The target was a bacterial CoA-binding domain-containing protein.

Target sequence: MDIAKLLTTYKHIAIVGISEKPDRASHAVARYLIHAGYTIYPVNPTLSSVLGLECWPSLSDIPAEKRERIEIVNIFRKPQDVPPVVDEAIAIGAKTIWMQLGITNEAAAEKARKAGLDVVQNRCISVEHMHLVS

Starting antibody Fv, numbered sequentially along each chain (H: heavy, L: light; target residues unprefixed): VH: EVQLVESGGGLVQPGGSLRLSCAASGYNIRISYLNWVRQAPGKGLEWVGWILGHIDYTTYAADFKRRFTFSLDTSKSTAYLQMNSLRAEDTAVYYCAKIRESSKSYTTGLDVWGQGTLVTVSS VL: DIQMTQSPSSLSASVGDRVTITCSASQDIGLGVNWYQQKPGKAPKVLIYFADILESGVPSRFSGSGSGTDFTLTISSLQPEDFATYYCQQQDMDILTFGQGTKVEIK

Computed backbone of the complex, before any changes:
Amino acid sequence: MDIAKLLTTYKHIAIVGISEKPDRASHAVARYLIHAGYTIYPVNPTLSSVLGLECWPSLSDIPAEKRERIEIVNIFRKPQDVPPVVDEAIAIGAKTIWMQLGITNEAAAEKARKAGLDVVQNRCISVEHMHLVS
Amino acid sequence: EVQLVESGGGLVQPGGSLRLSCAASGYNIRISYLNWVRQAPGKGLEWVGWILGHIDYTTYAADFKRRFTFSLDTSKSTAYLQMNSLRAEDTAVYYCAKIRESSKSYTTGLDVWGQGTLVTVSS
Amino acid sequence: DIQMTQSPSSLSASVGDRVTITCSASQDIGLGVNWYQQKPGKAPKVLIYFADILESGVPSRFSGSGSGTDFTLTISSLQPEDFATYYCQQQDMDILTFGQGTKVEIK
Repeated sequence: MDIAKLLTTYKHIAIVGISEKPDRASHAVARYLIHAGYTIYPVNPTLSSVLGLECWPSLSDIPAEKRERIEIVNIFRKPQDVPPVVDEAIAIGAKTIWMQLGITNEAAAEKARKAGLDVVQNRCISVEHMHLVS
Repeated sequence: EVQLVESGGGLVQPGGSLRLSCAASGYNIRISYLNWVRQAPGKGLEWVGWILGHIDYTTYAADFKRRFTFSLDTSKSTAYLQMNSLRAEDTAVYYCAKIRESSKSYTTGLDVWGQGTLVTVSS
Repeated sequence: DIQMTQSPSSLSASVGDRVTITCSASQDIGLGVNWYQQKPGKAPKVLIYFADILESGVPSRFSGSGSGTDFTLTISSLQPEDFATYYCQQQDMDILTFGQGTKVEIK
């Protein structure tokens, strides 16, 4: 599925590795996606809330009625920390793995593809969405 | 055709300030990562940082974080690098450069560069 | 920050030679390496992105390989226009770092 189709089809996005600091990419991207009308599920084990939203320690800790809706798992983690997030994303039934700009892990990407997920690597979701509306 | 043109370089005394401009054409500067890279005479390339205007996101290499500030004027399609507290070691050619973007491939690599503008910091 | 160590810092070669330049990252960066060519007085030009993908218009004698921490740029048969300085560049999340450069000179 191409990127434009992913962003127009799906509306529920988990943001794994979100920061409370406004000058961090994960915070700025989350703010953009909220403004764009997406439903955001923040994930960071060190936070209870961010951007006025409840924040969960992991994808698995999100209540079942919320996590079953998650379609895109947007990852702000170092490449070596991606595999456990991909394992959780597969387990909760997500549709897409989206590794942000500067983040790749081909072994984790292969695992996700074999499980039937779409995979995007090394791209900023807010930039790709902005290209659609421009 | 995408083009970047730097200007604003010149001679400045240590401790001084200078603002560089990067005029962009052929694409929307607000939604692309615009990078600054410098090269001291006879030395290698050094990344200064980037700005992504539509989400007010800036990132600086550690050495520049406190003295350099990026901004955009989207109505003029121009990026700015404000340099303060300049030192002799800031003498370099300063380039602006655009990250490669494609809807069908990876976003990486600086695929369009300006010609550069020389900053000389000397008494 | 991730350090990129480029080797050699310079080399001398003849037209037709095979040239190999290496970069080592201080941490695993996956495929996150780009390669640039710079001629004197000119801005750099990207040759290869994402470790092994050739930029449009770049001659097929250029190739890249590697993953993780070790990366190689190869010029299979050096041409007169290839005498230049070459840089690797990494991207880890939103931080970029260049290697120190490799100057390729005519022998």

All structures and binding changes here came from a model's predictions, not from measurement.

The first design combined H:Glu101 to Tyr and H:Thr107 to Pro in CDR-H3. The glutamate had only grazed His131, while the threonine lay against Leu101 and hydrogen-bonded through its backbone to Asn122. The predicted verdict on binding was a large improvement, and this became the working design. The tyrosine rested on Glu128 and His131 and hydrogen-bonded to Glu128, while the proline met Arg123. Replacing an acid near Glu128 with a hydrogen-bonding ring plausibly helped, though either substitution could have contributed.

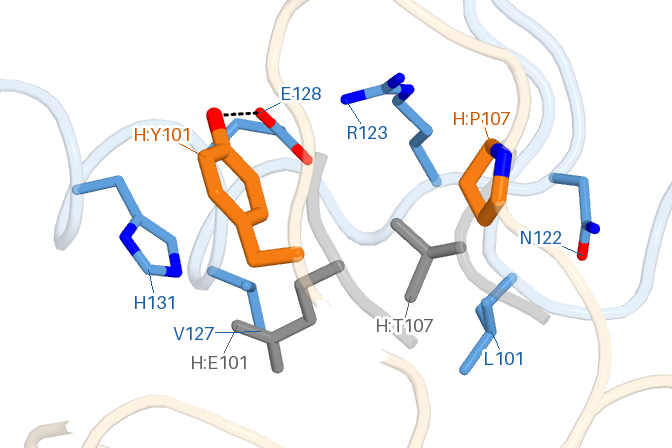
H:Glu101 to Tyr and H:Thr107 to Pro near Arg123, Glu128 and His131, with old side chains gray, new ones orange and target residues blue. These views use one predicted model apiece and draw its polar contacts as dashes; some don't hold up in repeat predictions, and the text doesn't count them.

Next came H:Tyr33 to Trp and L:Gln27 to Arg. The CDR-H1 tyrosine had contacted Leu101 and Cys124, and the glutamine had brushed Lys78 and Gln80. Predicted engagement fell far below the working design's. The model could not place the antibody reliably, so crowding by tryptophan and repulsion between arginine and Lys78 remained only guesses.

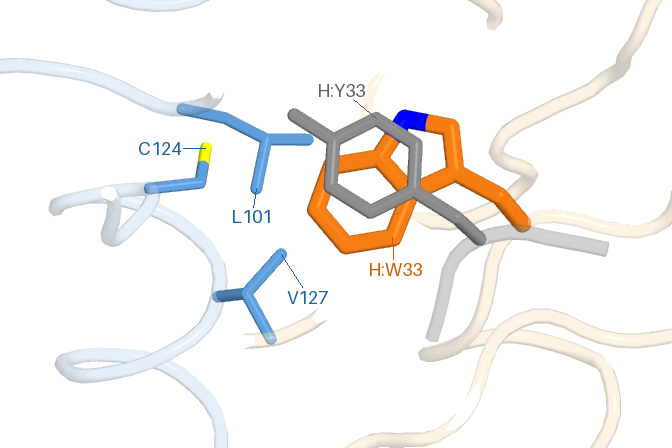
H:Tyr33 to Trp with Leu101, Cys124 and Val127.

Another design paired H:Tyr33 to Gly with L:Asp92 to Leu, replacing the ring beside Leu101 and a CDR-L3 salt bridge to Lys78. Given these substitutions, the model expected greatly diminished binding. Glycine made no consistent contact, and leucine reached Pro79. That nonpolar contact probably could not repay the lost ring and charge pair.

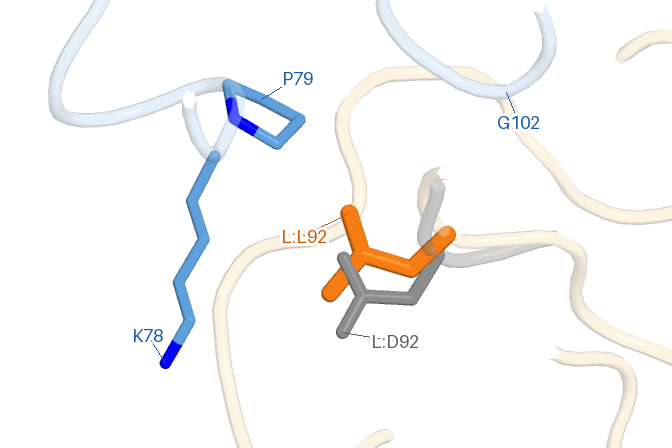
L:Asp92 to Leu with Lys78, Pro79 and Gly102.

H:Tyr57 to Glu was tried with H:Ser103 to Ala. The CDR-H2 tyrosine had covered Asp23, Arg24 and Ala25, whereas the serine scarcely reached Arg123. With these applied, the predicted association weakened sharply. No dependable binding arrangement emerged. Glutamate may have been a poor replacement because it lacked the flat face and brought negative charge toward Asp23.

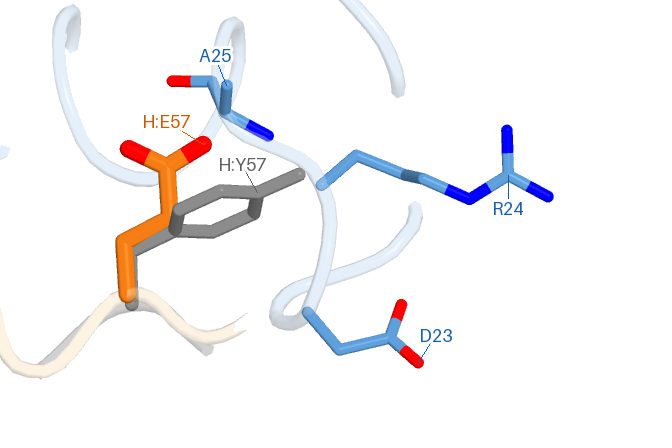
H:Tyr57 to Glu, overlaid on the earlier design's pose, with Asp23, Arg24 and Ala25.

H:Leu52 to Val and L:Gln91 to Asn each shortened a side chain by one carbon. The leucine had touched Val127, and the glutamine Leu101 and Gly102. This complex was predicted to hold far less tightly than the working design. Its geometry was uncertain, leaving insufficient reach as an untested explanation.

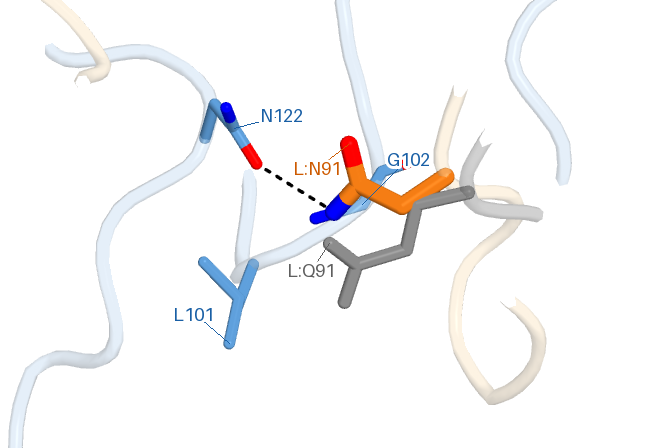
L:Gln91 to Asn with Leu101, Gly102 and Asn122.

The next design carried H:Tyr57 to Phe and L:Met93 to Pro. The tyrosine lay along Asp23 to Ala25, and the CDR-L3 methionine touched Phe76, Lys78 and Ile103 and shared a backbone hydrogen bond with Gly102. The computed verdict was a large improvement, and both substitutions entered the working design. Phenylalanine added Ala28 to the ring's contacts. Proline kept Phe76 and Ile103 but gave up the hydrogen bond, and neighboring L:Asp94 settled against Arg24. A less polar ring and a stiffer loop may both have helped.

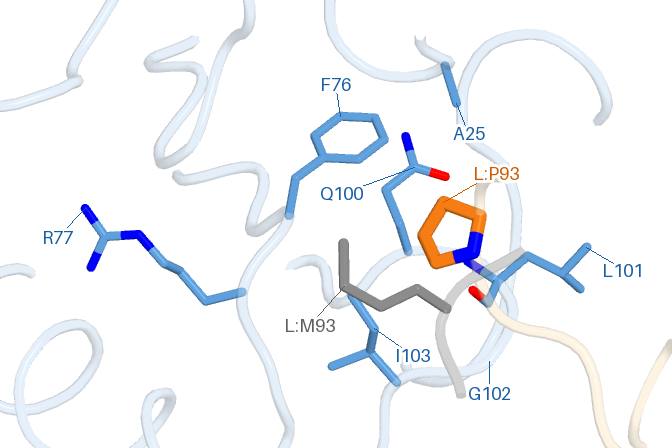
L:Met93 to Pro with Phe76, Gly102 and Ile103.

H:Phe57 to Ile was then paired with H:Ser103 to Gly. The ring had spanned Asp23 to Ala25 and Ala28, and the serine's backbone now bonded to Arg123. Modelled engagement was greatly reduced. Glycine preserved that bond, but isoleucine reached only the two alanines. Hydrophobicity without a broad ring seemed insufficient, although glycine might also have loosened CDR-H3.

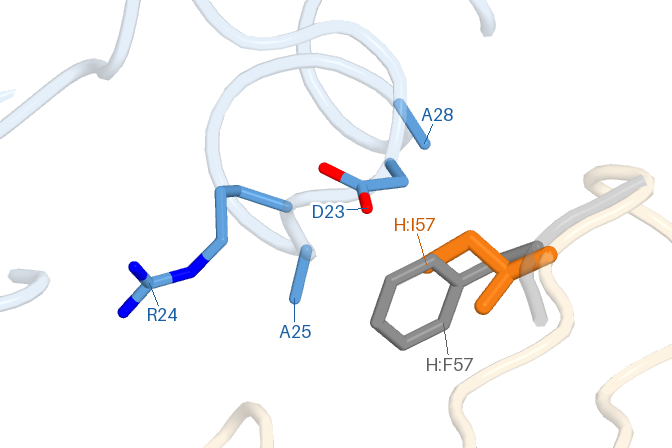
H:Phe57 to Ile with Asp23, Arg24, Ala25 and Ala28.

H:His54 to Phe came with L:Gly32 to Val. The CDR-H2 histidine had nestled among Tyr32, Ser126, Val127 and Met130, hydrogen-bonding to Ser126, while the CDR-L1 glycine had no stable partner. The model expected improved binding, and the working design took up both. Phenylalanine kept the same neighbors without the hydrogen bonds, and valine gained Gly102 and Asn122. The largely nonpolar patch probably suited phenylalanine, while valine may have filled a gap.

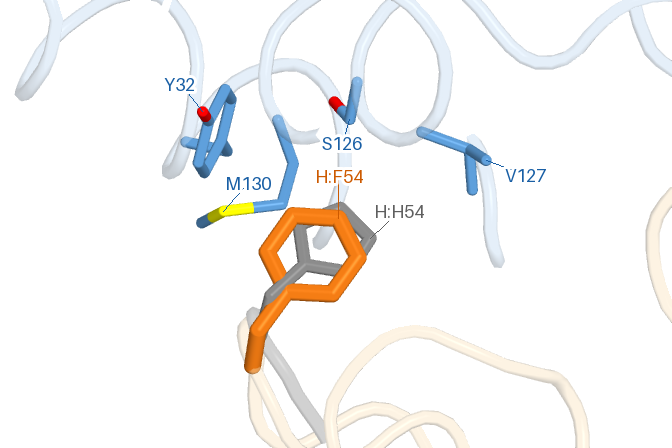
H:His54 to Phe with Tyr32, Ser126, Val127 and Met130.

The following design made H:Tyr101 to Val and L:Asp92 to His. The tyrosine had rested on Val127, Glu128 and His131, bonding to Glu128, and the aspartate by now only skimmed Leu101 and Gly102. With these changes, predicted binding weakened greatly. Valine made no lasting contact, histidine hardly met Leu101, and L:Val32 lost Asn122. Valine was probably too short to reach the target helix.

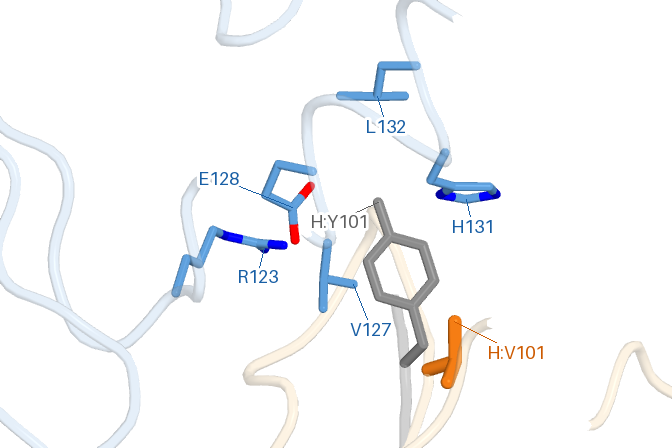
H:Tyr101 to Val with Val127, Glu128 and His131.

H:Tyr33 to Asn and H:Tyr101 to Gly replaced the rings facing Leu101 and the Glu128 helix, respectively. The resulting complex was predicted to bind less tightly than the working design. Asparagine only grazed Leu101, glycine had no regular partner, and H:Ser103 lost its bond to Arg123. Lost aromatic surface was the likely cost, though the contacts did not explain why this drop was milder than the preceding one.

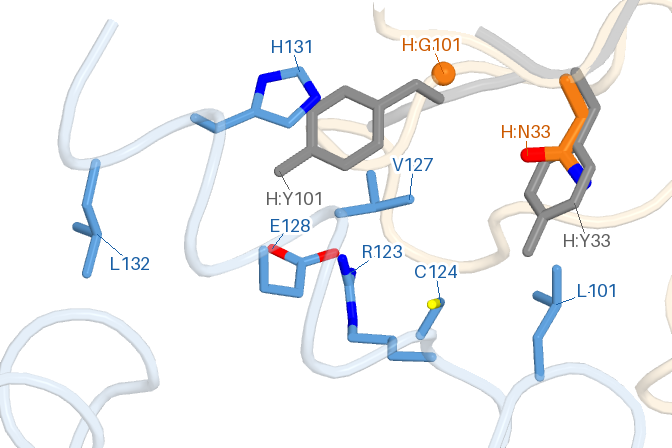
H:Tyr33 to Asn and H:Tyr101 to Gly with Leu101, Val127, Glu128 and His131.

L:Leu31 to Lys was combined with L:Asp94 to Glu. The leucine's backbone had bonded to Thr104, while the aspartate formed a salt bridge with Arg24 and a hydrogen bond to the Ala25 backbone. The predicted verdict was impaired binding. All these interactions survived, and glutamate lay closer against Ala25, so the contacts offered no clear reason.

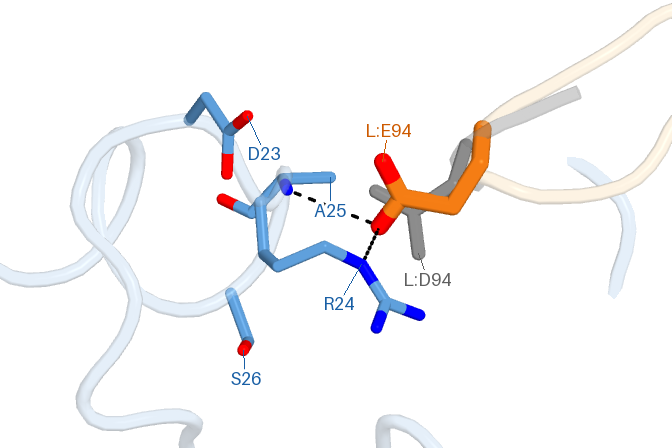
L:Asp94 to Glu with Asp23, Arg24 and Ala25.

H:Asp56 to Ala and L:Asp92 to Leu removed two peripheral acids, the first just reaching Arg31 and the second Leu101 and Gly102. Computed engagement was reduced relative to the working design. Both replacements stayed marginal, with leucine also brushing Pro79. The acids may have offered longer-range attraction to Arg31 and Lys78.

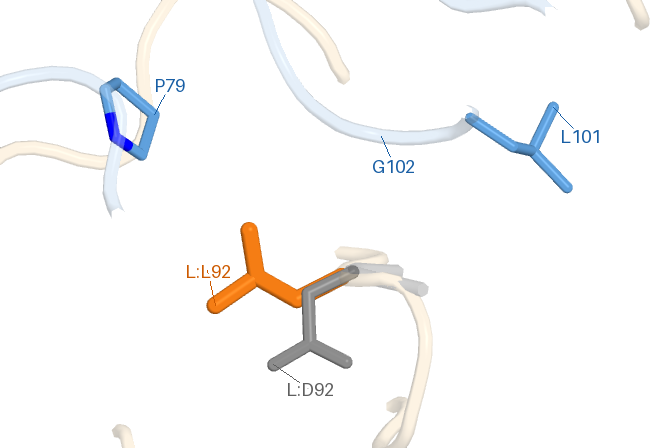
L:Asp92 to Leu with Pro79, Leu101 and Gly102.

Next were H:Ile31 to Gly and H:Leu52 to Ile. The CDR-H1 isoleucine had leaned on Met130 and His131, bonding to the latter through its backbone, and the leucine touched Val127. The model expected essentially unaltered binding, and the working design stood. Glycine retained the backbone bond, and isoleucine retained Val127. H:Phe54 traded Tyr32, Ser126 and Val127 for His131, while H:Tyr33 picked up Val127 and H:Ile55 picked up Ser126, suggesting that neighbors compensated.

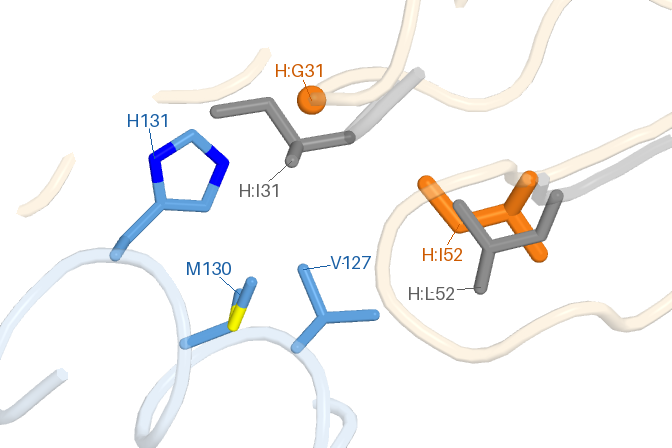
H:Ile31 to Gly and H:Leu52 to Ile with Val127, Met130 and His131.

H:Phe54 to Tyr and H:Phe57 to Tyr added hydroxyls to the ring among Tyr32, Ser126, Val127 and Met130 and the ring beside Ala25. Once these were applied, the predicted interaction weakened. H:Tyr57 kept its contacts, but H:Tyr54 lost Ser126 and Val127. Neither hydroxyl gained a hydrogen bond to the target, which would have helped repay any loss of surrounding water.

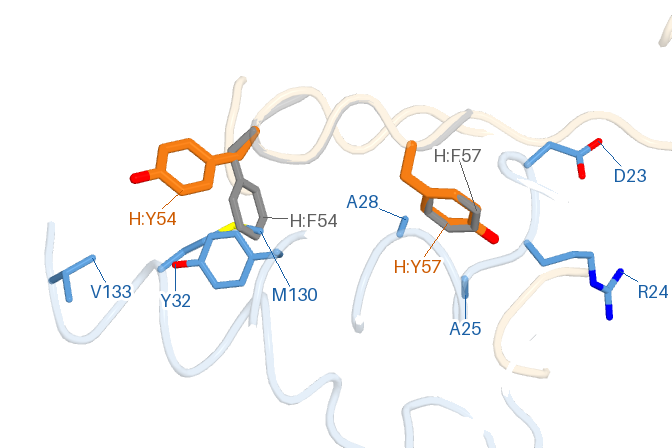
H:Phe54 to Tyr and H:Phe57 to Tyr with Arg24, Ala25, Tyr32 and Met130.

H:Thr58 to Met and L:Asp28 to Tyr altered residues that had lightly touched the target, the former at Asp23 and the latter at Pro79 and Gln80. This complex was predicted to bind about as tightly as the working design, and neither substitution was kept. Methionine remained peripheral, while tyrosine lay against Pro79 and Gln80. Extra contact at this rim apparently added little.

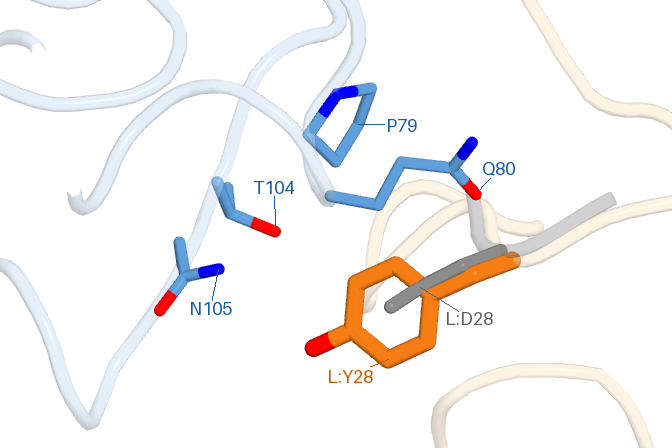
L:Asp28 to Tyr with Pro79 and Gln80.

L:Leu31 to Trp was paired with L:Asp94 to Glu, revisiting the backbone bond to Thr104 and the salt bridge to Arg24. The predicted verdict was a large impairment. Tryptophan kept the bond and added contact with Thr104 and Glu106, while glutamate kept its Ala25 bond but lost the salt bridge. Since glutamate had held that bridge alongside L:Lys31, the bulky tryptophan may have shifted the fit.

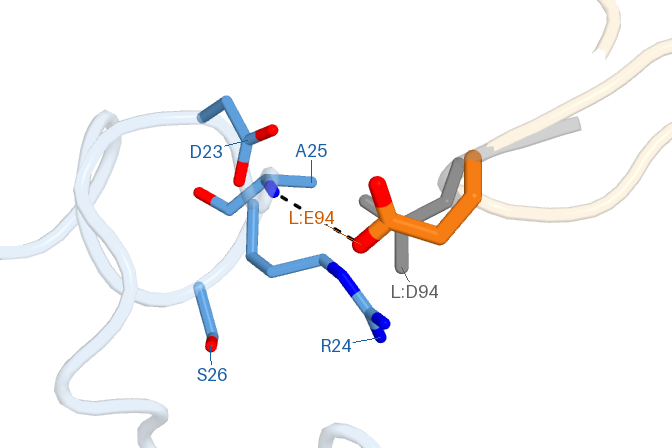
L:Asp94 to Glu with Arg24, Ala25 and Ser26.

The best design overall therefore carried H:His54 to Phe, H:Tyr57 to Phe, H:Glu101 to Tyr, H:Thr107 to Pro, L:Gly32 to Val and L:Met93 to Pro. Its interface was modelled with confidence, and its predicted binding was far better than at the start.

Final sequence: VH: EVQLVESGGGLVQPGGSLRLSCAASGYNIRISYLNWVRQAPGKGLEWVGWILGFIDFTTYAADFKRRFTFSLDTSKSTAYLQMNSLRAEDTAVYYCAKIRYSSKSYPTGLDVWGQGTLVTVSS VL: DIQMTQSPSSLSASVGDRVTITCSASQDIGLVVNWYQQKPGKAPKVLIYFADILESGVPSRFSGSGSGTDFTLTISSLQPEDFATYYCQQQDPDILTFGQGTKVEIK

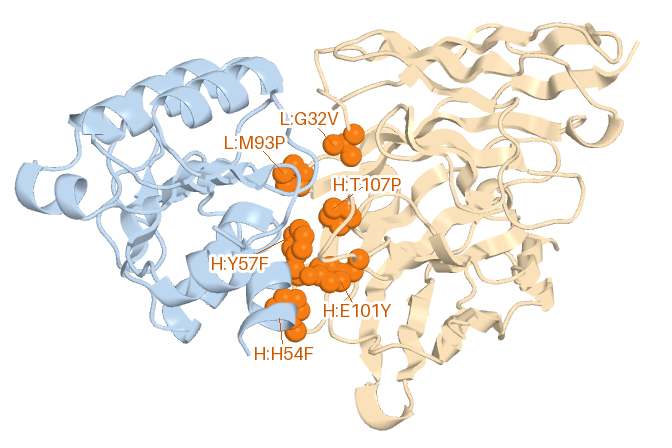
The whole final complex, with the target pale blue, the antibody pale orange and side chains that differ from the start as orange spheres.

With the caution that every substitution was tested in a pair, the predictions favored aromatic residues at the main heavy-chain contacts: H:Tyr33 on Leu101, H:Phe54 among Tyr32, Val127 and Met130, H:Phe57 along Asp23 to Ala28, and H:Tyr101 bonding to Glu128. Compact nonpolar residues accompanied them: leucine or isoleucine at H:52 against Val127, H:Pro107 against Arg123, L:Val32 by Gly102 and Asn122, and L:Pro93 on Phe76 and Ile103. The favored polar contacts were the L:Asp94 salt bridge to Arg24 and backbone bonds to Arg123, Thr104 and His131.

The predictions disfavored designs that replaced those rings with smaller residues, enlarged H:Tyr33, added hydroxyls to both phenylalanines, shortened H:Leu52 and L:Gln91, removed the acid at L:92, or lengthened L:Asp94 while replacing L:Leu31. Added contact alone did not bring better predicted binding.